# Mutations in a nanobody designed against GroES

The target was the bacterial co-chaperonin GroES.

Target sequence: MSVRPLHNKILVERDEAEGRTESGIYLPESSKDRPKTGTIKAVGDGSLNTETGERIPLTVKAGDRVIFSSYAGTEIKLDGEELLIMSEDDILAIID

Starting nanobody, numbered sequentially along the chain: QLQLVESGGGLVQPGGSLRLSCEASGFTFDTGFMAWYRQAPGKQRELVAFIIRDLLVGYADSVKGRFTISRDNAKNTVYLQMNSLRPEDTAIYYCAKSETYSLFYEPDYWGKGTPVTVSS

A model of the two together, with the target as the first chain:
Amino acid sequence: MSVRPLHNKILVERDEAEGRTESGIYLPESSKDRPKTGTIKAVGDGSLNTETGERIPLTVKAGDRVIFSSYAGTEIKLDGEELLIMSEDDILAIID
Amino acid sequence: QLQLVESGGGLVQPGGSLRLSCEASGFTFDTGFMAWYRQAPGKQRELVAFIIRDLLVGYADSVKGRFTISRDNAKNTVYLQMNSLRPEDTAIYYCAKSETYSLFYEPDYWGKGTPVTVSS
């Protein structure tokens, strides 16, 4: 099965950090509003410019690690993987 | 009360094209996914393609590059454009809808199917 995000959408695998940091410190419930991180698995072909017919490519690519809004995305389950589909506009930053 | 009605099937020569349509009534396309499945004689029903609103499309590896799923929200219709058809594409094609975003579970609603035969 192969999948392709449409327009300016991206498919993201979220880094699951629940209530625990890299150091093992448990985060309280209030941290649910913190931005999340993840890895882009696929990107769309870009938004269509209806006046010219040209696609406006996304500025991110598969493999990029990103920070995004905690409220972003629709959760989907593909072949046993839980993934997020969201707009490029939901990206807050690229993690170098 | 939801109904899915397929049309557009028929007999076509190898290398030919068909466009299947699935008209949905009694619900909106706002949740879950719409999909096309097919069942060849003597085989299990298999997923061919799916679409989630304006977010995502997916294809079975056997049809990637040849088939295109799309939707027209104004007509509550989902299409499957089938190009470069092969004899192994011969099957009954079913339109389906799920209320979830999980492809692991079977869809909640099914059409009656439209037969496609690819033969010289």
């Amino acid at each position: 099965m192969s999948v392709r995000p449409l327009h300016n959408k991206i498919l993201v695998e979220r880094d699951e950090a629940e209530g625990r940091t890299e150091s093992g410190i448990y985060l309280p419930e209030s941290s649910k509003d913190r931005p999340k991180t993840g890895t882009i698995k696929a990107v769309g072909d870009g938004s269509l410019n209806t006046e010219t017919g040209e696609r406006i490519p996304l500025t991110v690519k598969a493999g990029d690690r990103v920070i995004f809004s905690s409220y972003a995305g629709t959760e989907i389950k593909l072949d046993g993987e839980e993934l997020l589909i969201m707009s490029e506009d939901d990206i807050l930053a690229i993690i170098d | 009360q939801l109904q899915l009605v397929e049309s557009g099937g028929g007999l076509v020569q190898p290398g030919g094209s068909l466009r299947l349509s699935c008209e949905a009534s009694g619900f909106t396309f706002d949740t879950g996914f719409m999909a096309w499945y097919r069942q060849a004689p003597g085989k299990q029903r298999e997923l061919v393609a799916f679409i989630i609103r304006d977010l995502l499309v997916g294809y079975a590896d056997s049809v990637k590059g040849r088939f295109t799923i799309s939707r027209d929200n104004a007509k509550n219709t989902v299409y499957l454009q089938m190009n470069s058809l092969r004899p192994e594409d011969t099957a009954i094609y079913y339109c389906a809808k799920s209320e979830t975003y999980s492809l692991f579970y079977e869809p909640d609603y099914w059409g009656k199917g439209t037969p496609v035969t690819v033969s010289s």

All structures and binding effects described here were computed rather than measured.

## S102N and L103V

Together, S102N and L103V in CDR3 raised the nanobody's predicted affinity. S102 had only grazed target K77, whereas the longer asparagine rested against it. V103 kept the leucine's contact with target L78 and added a backbone hydrogen bond to K77. Nearby, binder F104 gained a contact with target M1.

Target K77 and L78 lie in a strand, and β-branched valine favors the extended shape that strand pairing requires. That may have helped, although neither mutation was tested alone. This variant became the parent sequence, the basis for further mutations and comparisons.

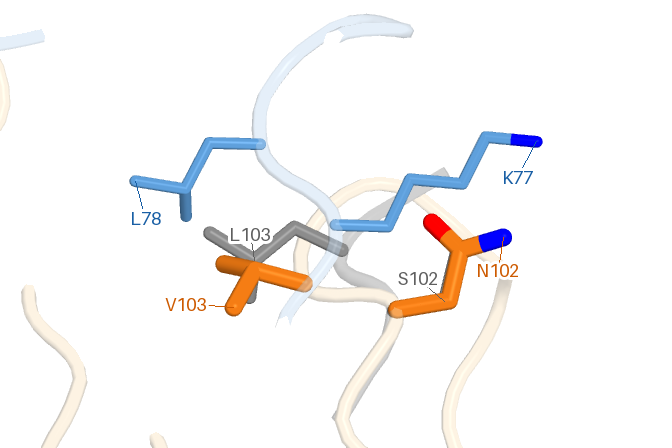
S102N and L103V beside target K77 and L78, with old side chains in gray, new ones in orange and target residues in blue. The close-ups each come from a single predicted structure, whose polar contacts are dashed; a bond that most other predictions lack is treated as absent in the text.

## F50S and L55F

Under F50S and L55F, both in CDR2, the interface was predicted to become far weaker. In the parent sequence, F50 lay against target M1 and V3, while L55 touched target K9 and I85 and formed a backbone hydrogen bond with L6.

The variant could not be placed reliably on GroES, so its contacts were unknown. Serine may have left a hydrophobic gap, or phenylalanine may have fitted poorly at 55. Neither was kept.

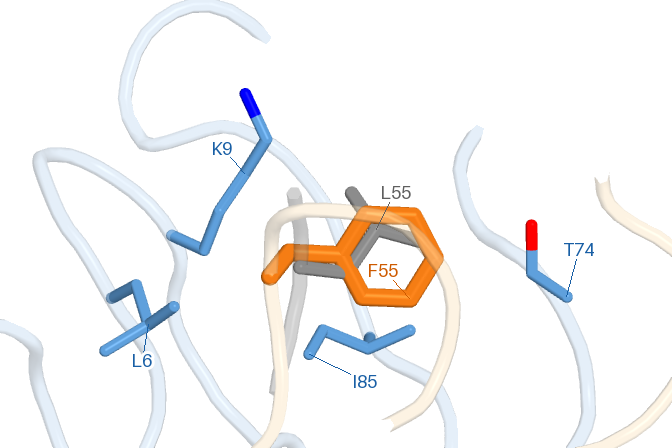
L55F with target L6, K9, T74 and I85.

## L56F and N102S

The variant carrying L56F and N102S was predicted to bind far less tightly than the parent sequence. L56 in CDR2 had rested on target R4 and P5, and N102 in CDR3 on target K77. No dependable model of the new complex emerged.

A rigid ring at 56 might have disturbed CDR2, and the return to serine might have loosened the K77 contact. This pair could not separate those possibilities and was dropped.

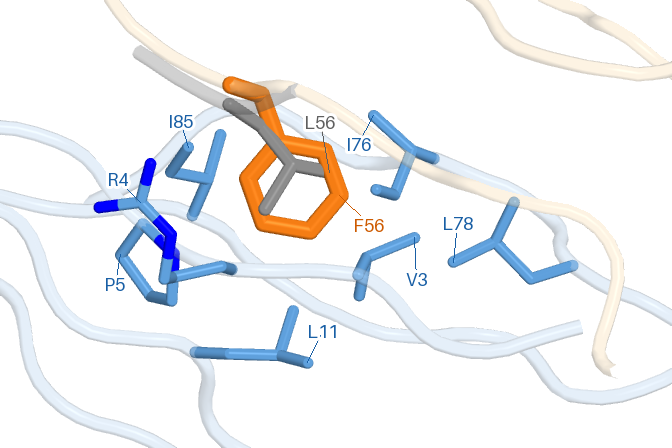
L56F among target V3, R4, P5, L11, I76, L78 and I85.

## D54N and Y101R

When D54N and Y101R were applied, modelled binding weakened sharply. Position 54 in CDR2 only skirted target L6, H7 and K9 with either side chain. In CDR3, R101 still lay against target T74 and I76, but Y101's backbone hydrogen bond with K77 gave way to a bond to the backbone of target E75. Binder F104 exchanged target M1 for G80, and binder L56 gained target I85.

These shifts suggested that CDR3 had slipped from its strand pairing, though the lost charge at 54 could also have mattered. The parent sequence stayed.

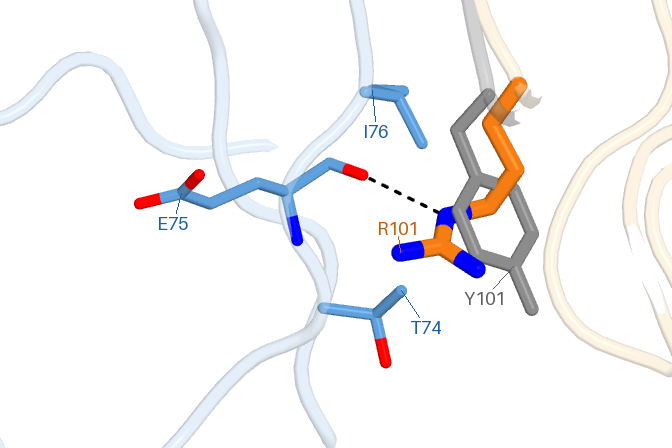
Y101R beside target T74, E75 and I76.

## F50Y and F104R

F50Y and F104R greatly lowered predicted affinity. F50 in CDR2 had contacted target M1 and V3, and F104 in CDR3 had contacted target M1, L78 and D79, so both rings shared the same methionine.

The variant's binding position was too uncertain to interpret. Adding a hydroxyl and a positive charge around a largely hydrophobic patch may have been costly, since polar groups give up water when buried. Both mutations were discarded.

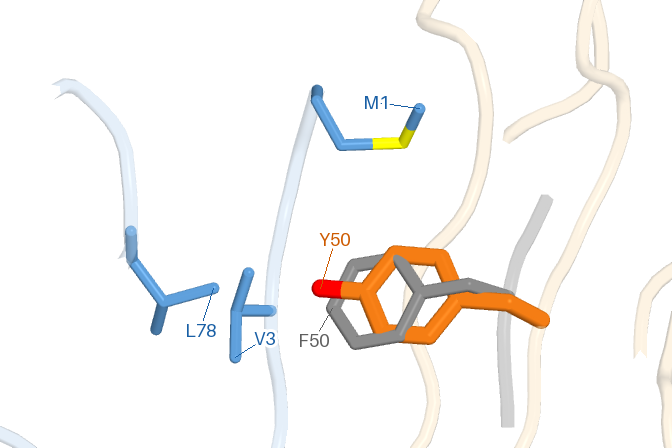
F50Y with target M1, V3 and L78.

## F50N and L55N

Under F50N and L55N, the computed interface became much weaker, and no trustworthy arrangement of the two proteins was found. Asparagine is a small, polar substitute for the ring that had met target M1 and V3 and for the leucine that had met target K9 and I85.

All three variants replacing F50 had now fared badly, consistent with a need for phenylalanine there, but each had carried a second mutation. The parent sequence was retained.

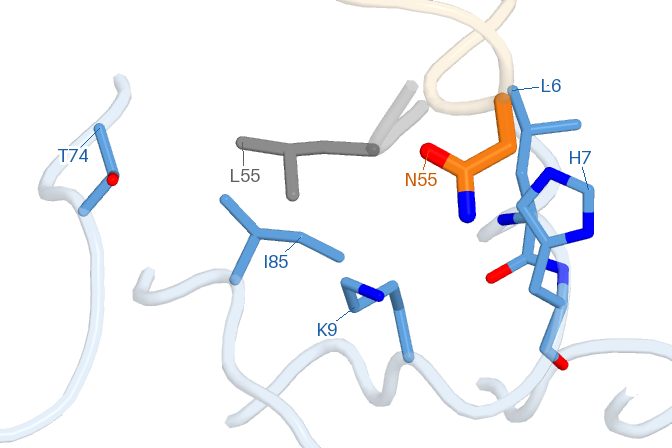
L55N, laid onto the parent sequence's pose, with target L6, H7, K9, T74 and I85.

## L56W and G58Y

The L56W and G58Y variant was expected to bind far less tightly than the parent sequence. Within CDR2, L56 had touched target R4 and P5, while G58 had lightly brushed target M1, S2 and V3.

G58 sat between binder V57 and Y59, whose backbones bonded to target R4 and S2. Two large aromatic side chains could have pushed these paired strands apart, but without a reliable structure this remained a guess. Neither mutation went forward.

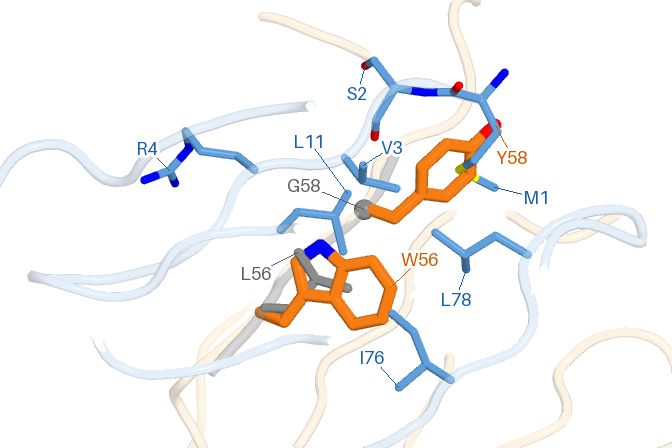
L56W and G58Y, laid onto the parent sequence's pose, with target M1, S2, V3, R4, L11, I76 and L78.

## R53K and N102D

When R53K and N102D were applied, predicted binding strengthened. The contacts changed little. In CDR2, R53 had grazed target L6, and K53 grazed target T74 instead. In CDR3, D102 leaned on target K77 as asparagine had.

Aspartate has nearly the shape of asparagine but carries a negative charge, so attraction to the lysine was a plausible explanation, although no salt bridge appeared. Both mutations entered the parent sequence.

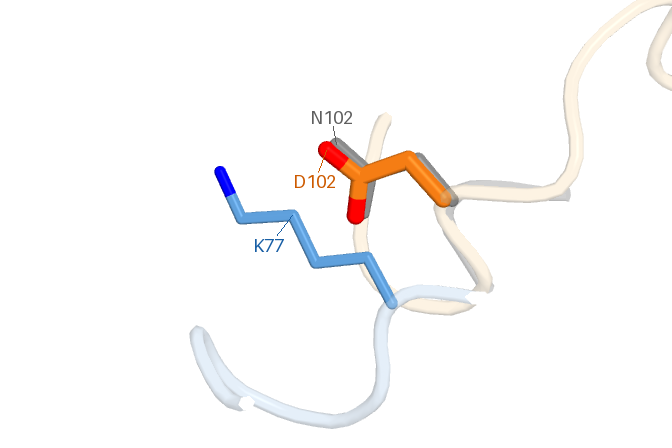
N102D next to target K77.

## Y101V

Y101V lowered the binder's predicted affinity. Valine preserved this CDR3 position's backbone hydrogen bond with target K77 and its contact with I76, but no longer reached T74. A hydrogen bond between binder framework residue D61 and target S2 also disappeared.

Because the strand pairing survived, this single mutation suggested that the tyrosine side chain contributed something of its own, probably by spanning both T74 and I76. Y101 was kept.

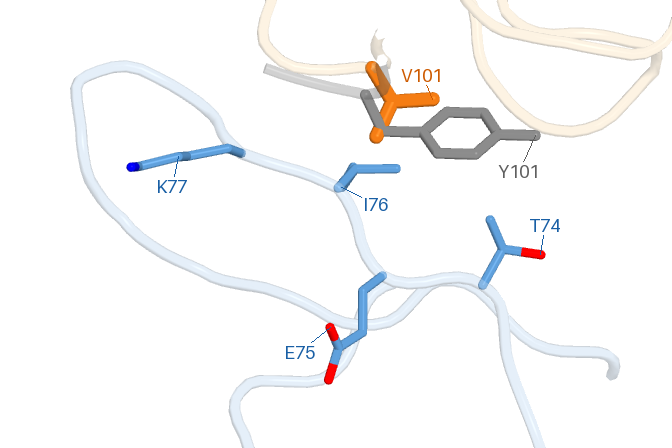
Y101V with target T74, E75, I76 and K77.

## L55R and Y59D

Under L55R and Y59D, the predicted interface became neither appreciably stronger nor weaker. Both CDR2 positions held their backbone hydrogen bonds, 55 with target L6 and 59 with target S2. R55 still touched target K9 but lost I85.

Backbone hydrogen bonds use no side-chain atoms, which may explain how such different chemistry was tolerated. Opposing effects could also have cancelled. The parent sequence was unchanged.

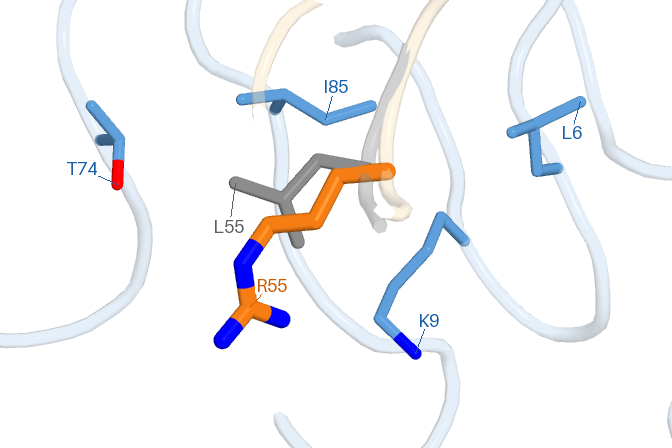
L55R with target L6, K9, T74 and I85.

## K53R

The K53R variant was predicted to bind about as tightly as the parent sequence. Restoring arginine in CDR2 turned a glancing contact with target T74 into a hydrogen bond, but such a bond can be worth little when it replaces one to water.

The reversion also separated the earlier pairing of R53K with N102D. Since either residue served at 53, N102D probably accounted for that gain. K53 remained.

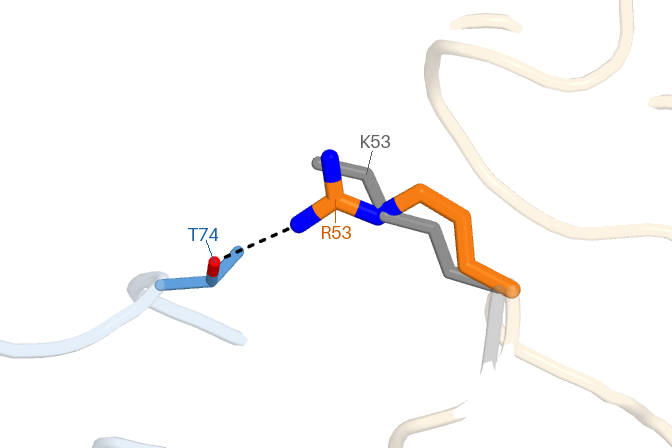
K53R beside target T74.

## L56I and V57W

When L56I and V57W were applied, computed binding weakened greatly. In the parent sequence, L56 contacted target R4, P5 and I85. Its CDR2 neighbor V57 lay against target R4 and L6 and paired its backbone with R4.

The variant yielded no credible binding geometry. Isoleucine branches closer to the backbone than leucine, and tryptophan is far larger than valine, so either might have upset this closely fitted segment. Both were set aside.

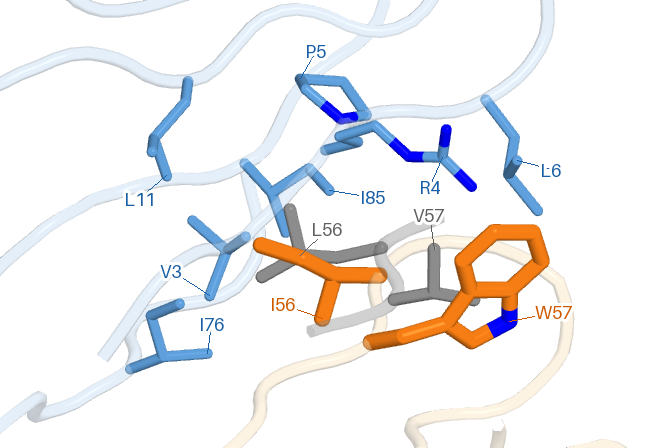
L56I and V57W among target V3, R4, P5, L6, L11, I76 and I85.

## Y59W and F104Y

Y59W and F104Y left predicted affinity essentially unchanged. W59 in CDR2 kept the backbone bond with target S2 and spread across S2, V3 and R4, while binder framework residue K64 lost its hold on S2. In CDR3, F104 had touched target M1 and D79, but Y104 made no lasting contact.

Gains and losses may have balanced, or neither ring may have mattered much. The mutations were not adopted.

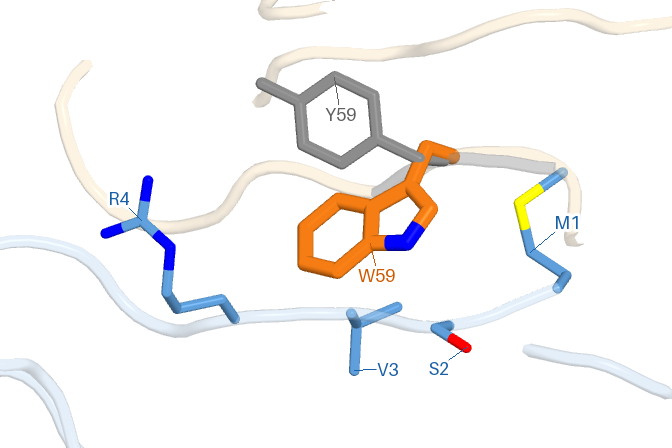
Y59W alongside target M1, S2, V3 and R4.

## D54E and F104R

Under D54E and F104R, the modelled interface became far weaker. E54 in CDR2 stayed at the fringe of target L6, H7 and K9. R104 in CDR3 gave up target M1, lay against D79 and G80, and brought its positive charge near K77. Binder L56 left target R4 and P5 and gained L11, and binder D61 lost its bond to target S2.

Both variants containing F104R had fared poorly, perhaps partly through repulsion from K77, but neither isolated it. The parent sequence stood.

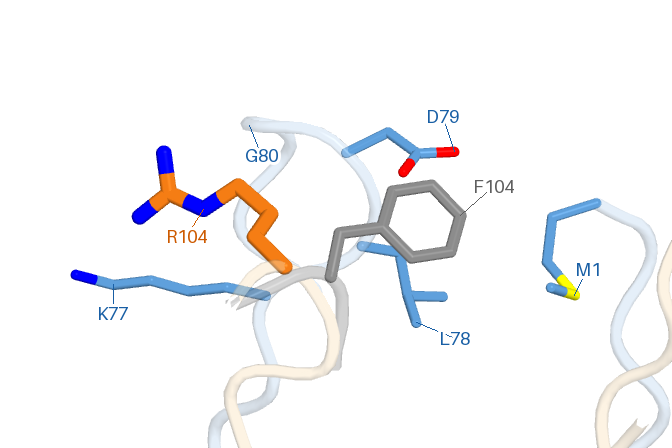
F104R with target M1, K77, L78, D79 and G80.

## F104D

The F104D variant was predicted to bind more tightly than the parent sequence. Aspartate lost the ring's contact with target M1, but settled against L78 and D79 and hydrogen-bonded to the backbone of D79 and G80.

A short carboxylate is well suited to accepting hydrogen bonds from a loop's backbone amides. These bonds apparently outweighed the nearby negative charge of target D79, so proximity of like charges did not by itself decide the outcome. Phenylalanine, tyrosine and arginine had shown no such bonds here. F104D joined the parent sequence.

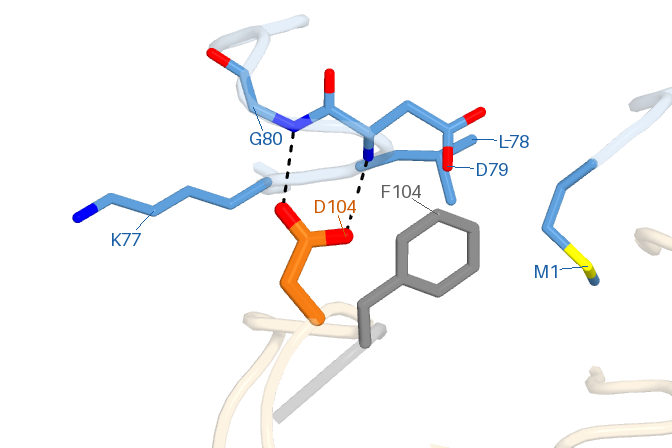
F104D with target M1, K77, L78, D79 and G80.

## L56F

When L56F was applied alone, predicted binding weakened sharply. The ring kept leucine's contacts with target R4, P5 and I85 and added V3, L11 and I76, while binder L55 lost I85.

The contacts did not explain the drop, especially as the variant with L55R had lost the same I85 contact without evident cost. Crowding was one possibility. L56F could thus have been enough to account for its earlier result alongside N102S, and leucine stayed.

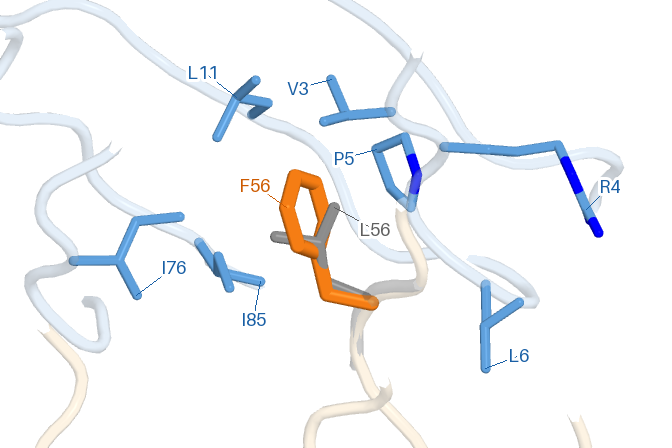
L56F among target V3, R4, P5, L6, L11, I76 and I85.

## The resulting design

The best design overall carried R53K, S102D, L103V and F104D relative to the start. Its predicted binding was far better than that of the starting nanobody, with moderate confidence in the modelled interface.

Final sequence: QLQLVESGGGLVQPGGSLRLSCEASGFTFDTGFMAWYRQAPGKQRELVAFIIKDLLVGYADSVKGRFTISRDNAKNTVYLQMNSLRPEDTAIYYCAKSETYDVDYEPDYWGKGTPVTVSS

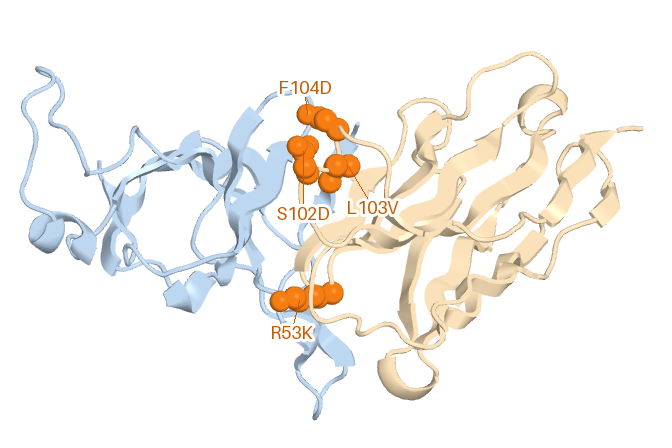
The final complex, with GroES in pale blue, the nanobody in pale orange and side chains that differ from the start as orange spheres.

## What GroES wants from a binder

The predictions favor backbone pairing with two stretches of the target: CDR2 positions 55, 57 and 59 with L6, R4 and S2, and CDR3 positions 101 and 103 with K77.

In CDR2, they favor keeping F50 against target M1, V3 and L78, leucine at 56, valine at 57 and glycine at 58, though only position 56 was tested alone. Positions 53, 55 and 59 appear more tolerant. In CDR3, they favor tyrosine at 101 across target T74 and I76, aspartate at 102 beside K77, and aspartate at 104 to bond with the D79–G80 backbone. Valine at 103 fits against target L78, but its benefit was not isolated.

The predictions argue against phenylalanine at 56 and valine at 101. On the weaker evidence of paired mutations, they also discourage polar replacements at 50, added bulk at 57 or 58, and arginine at 101 or 104.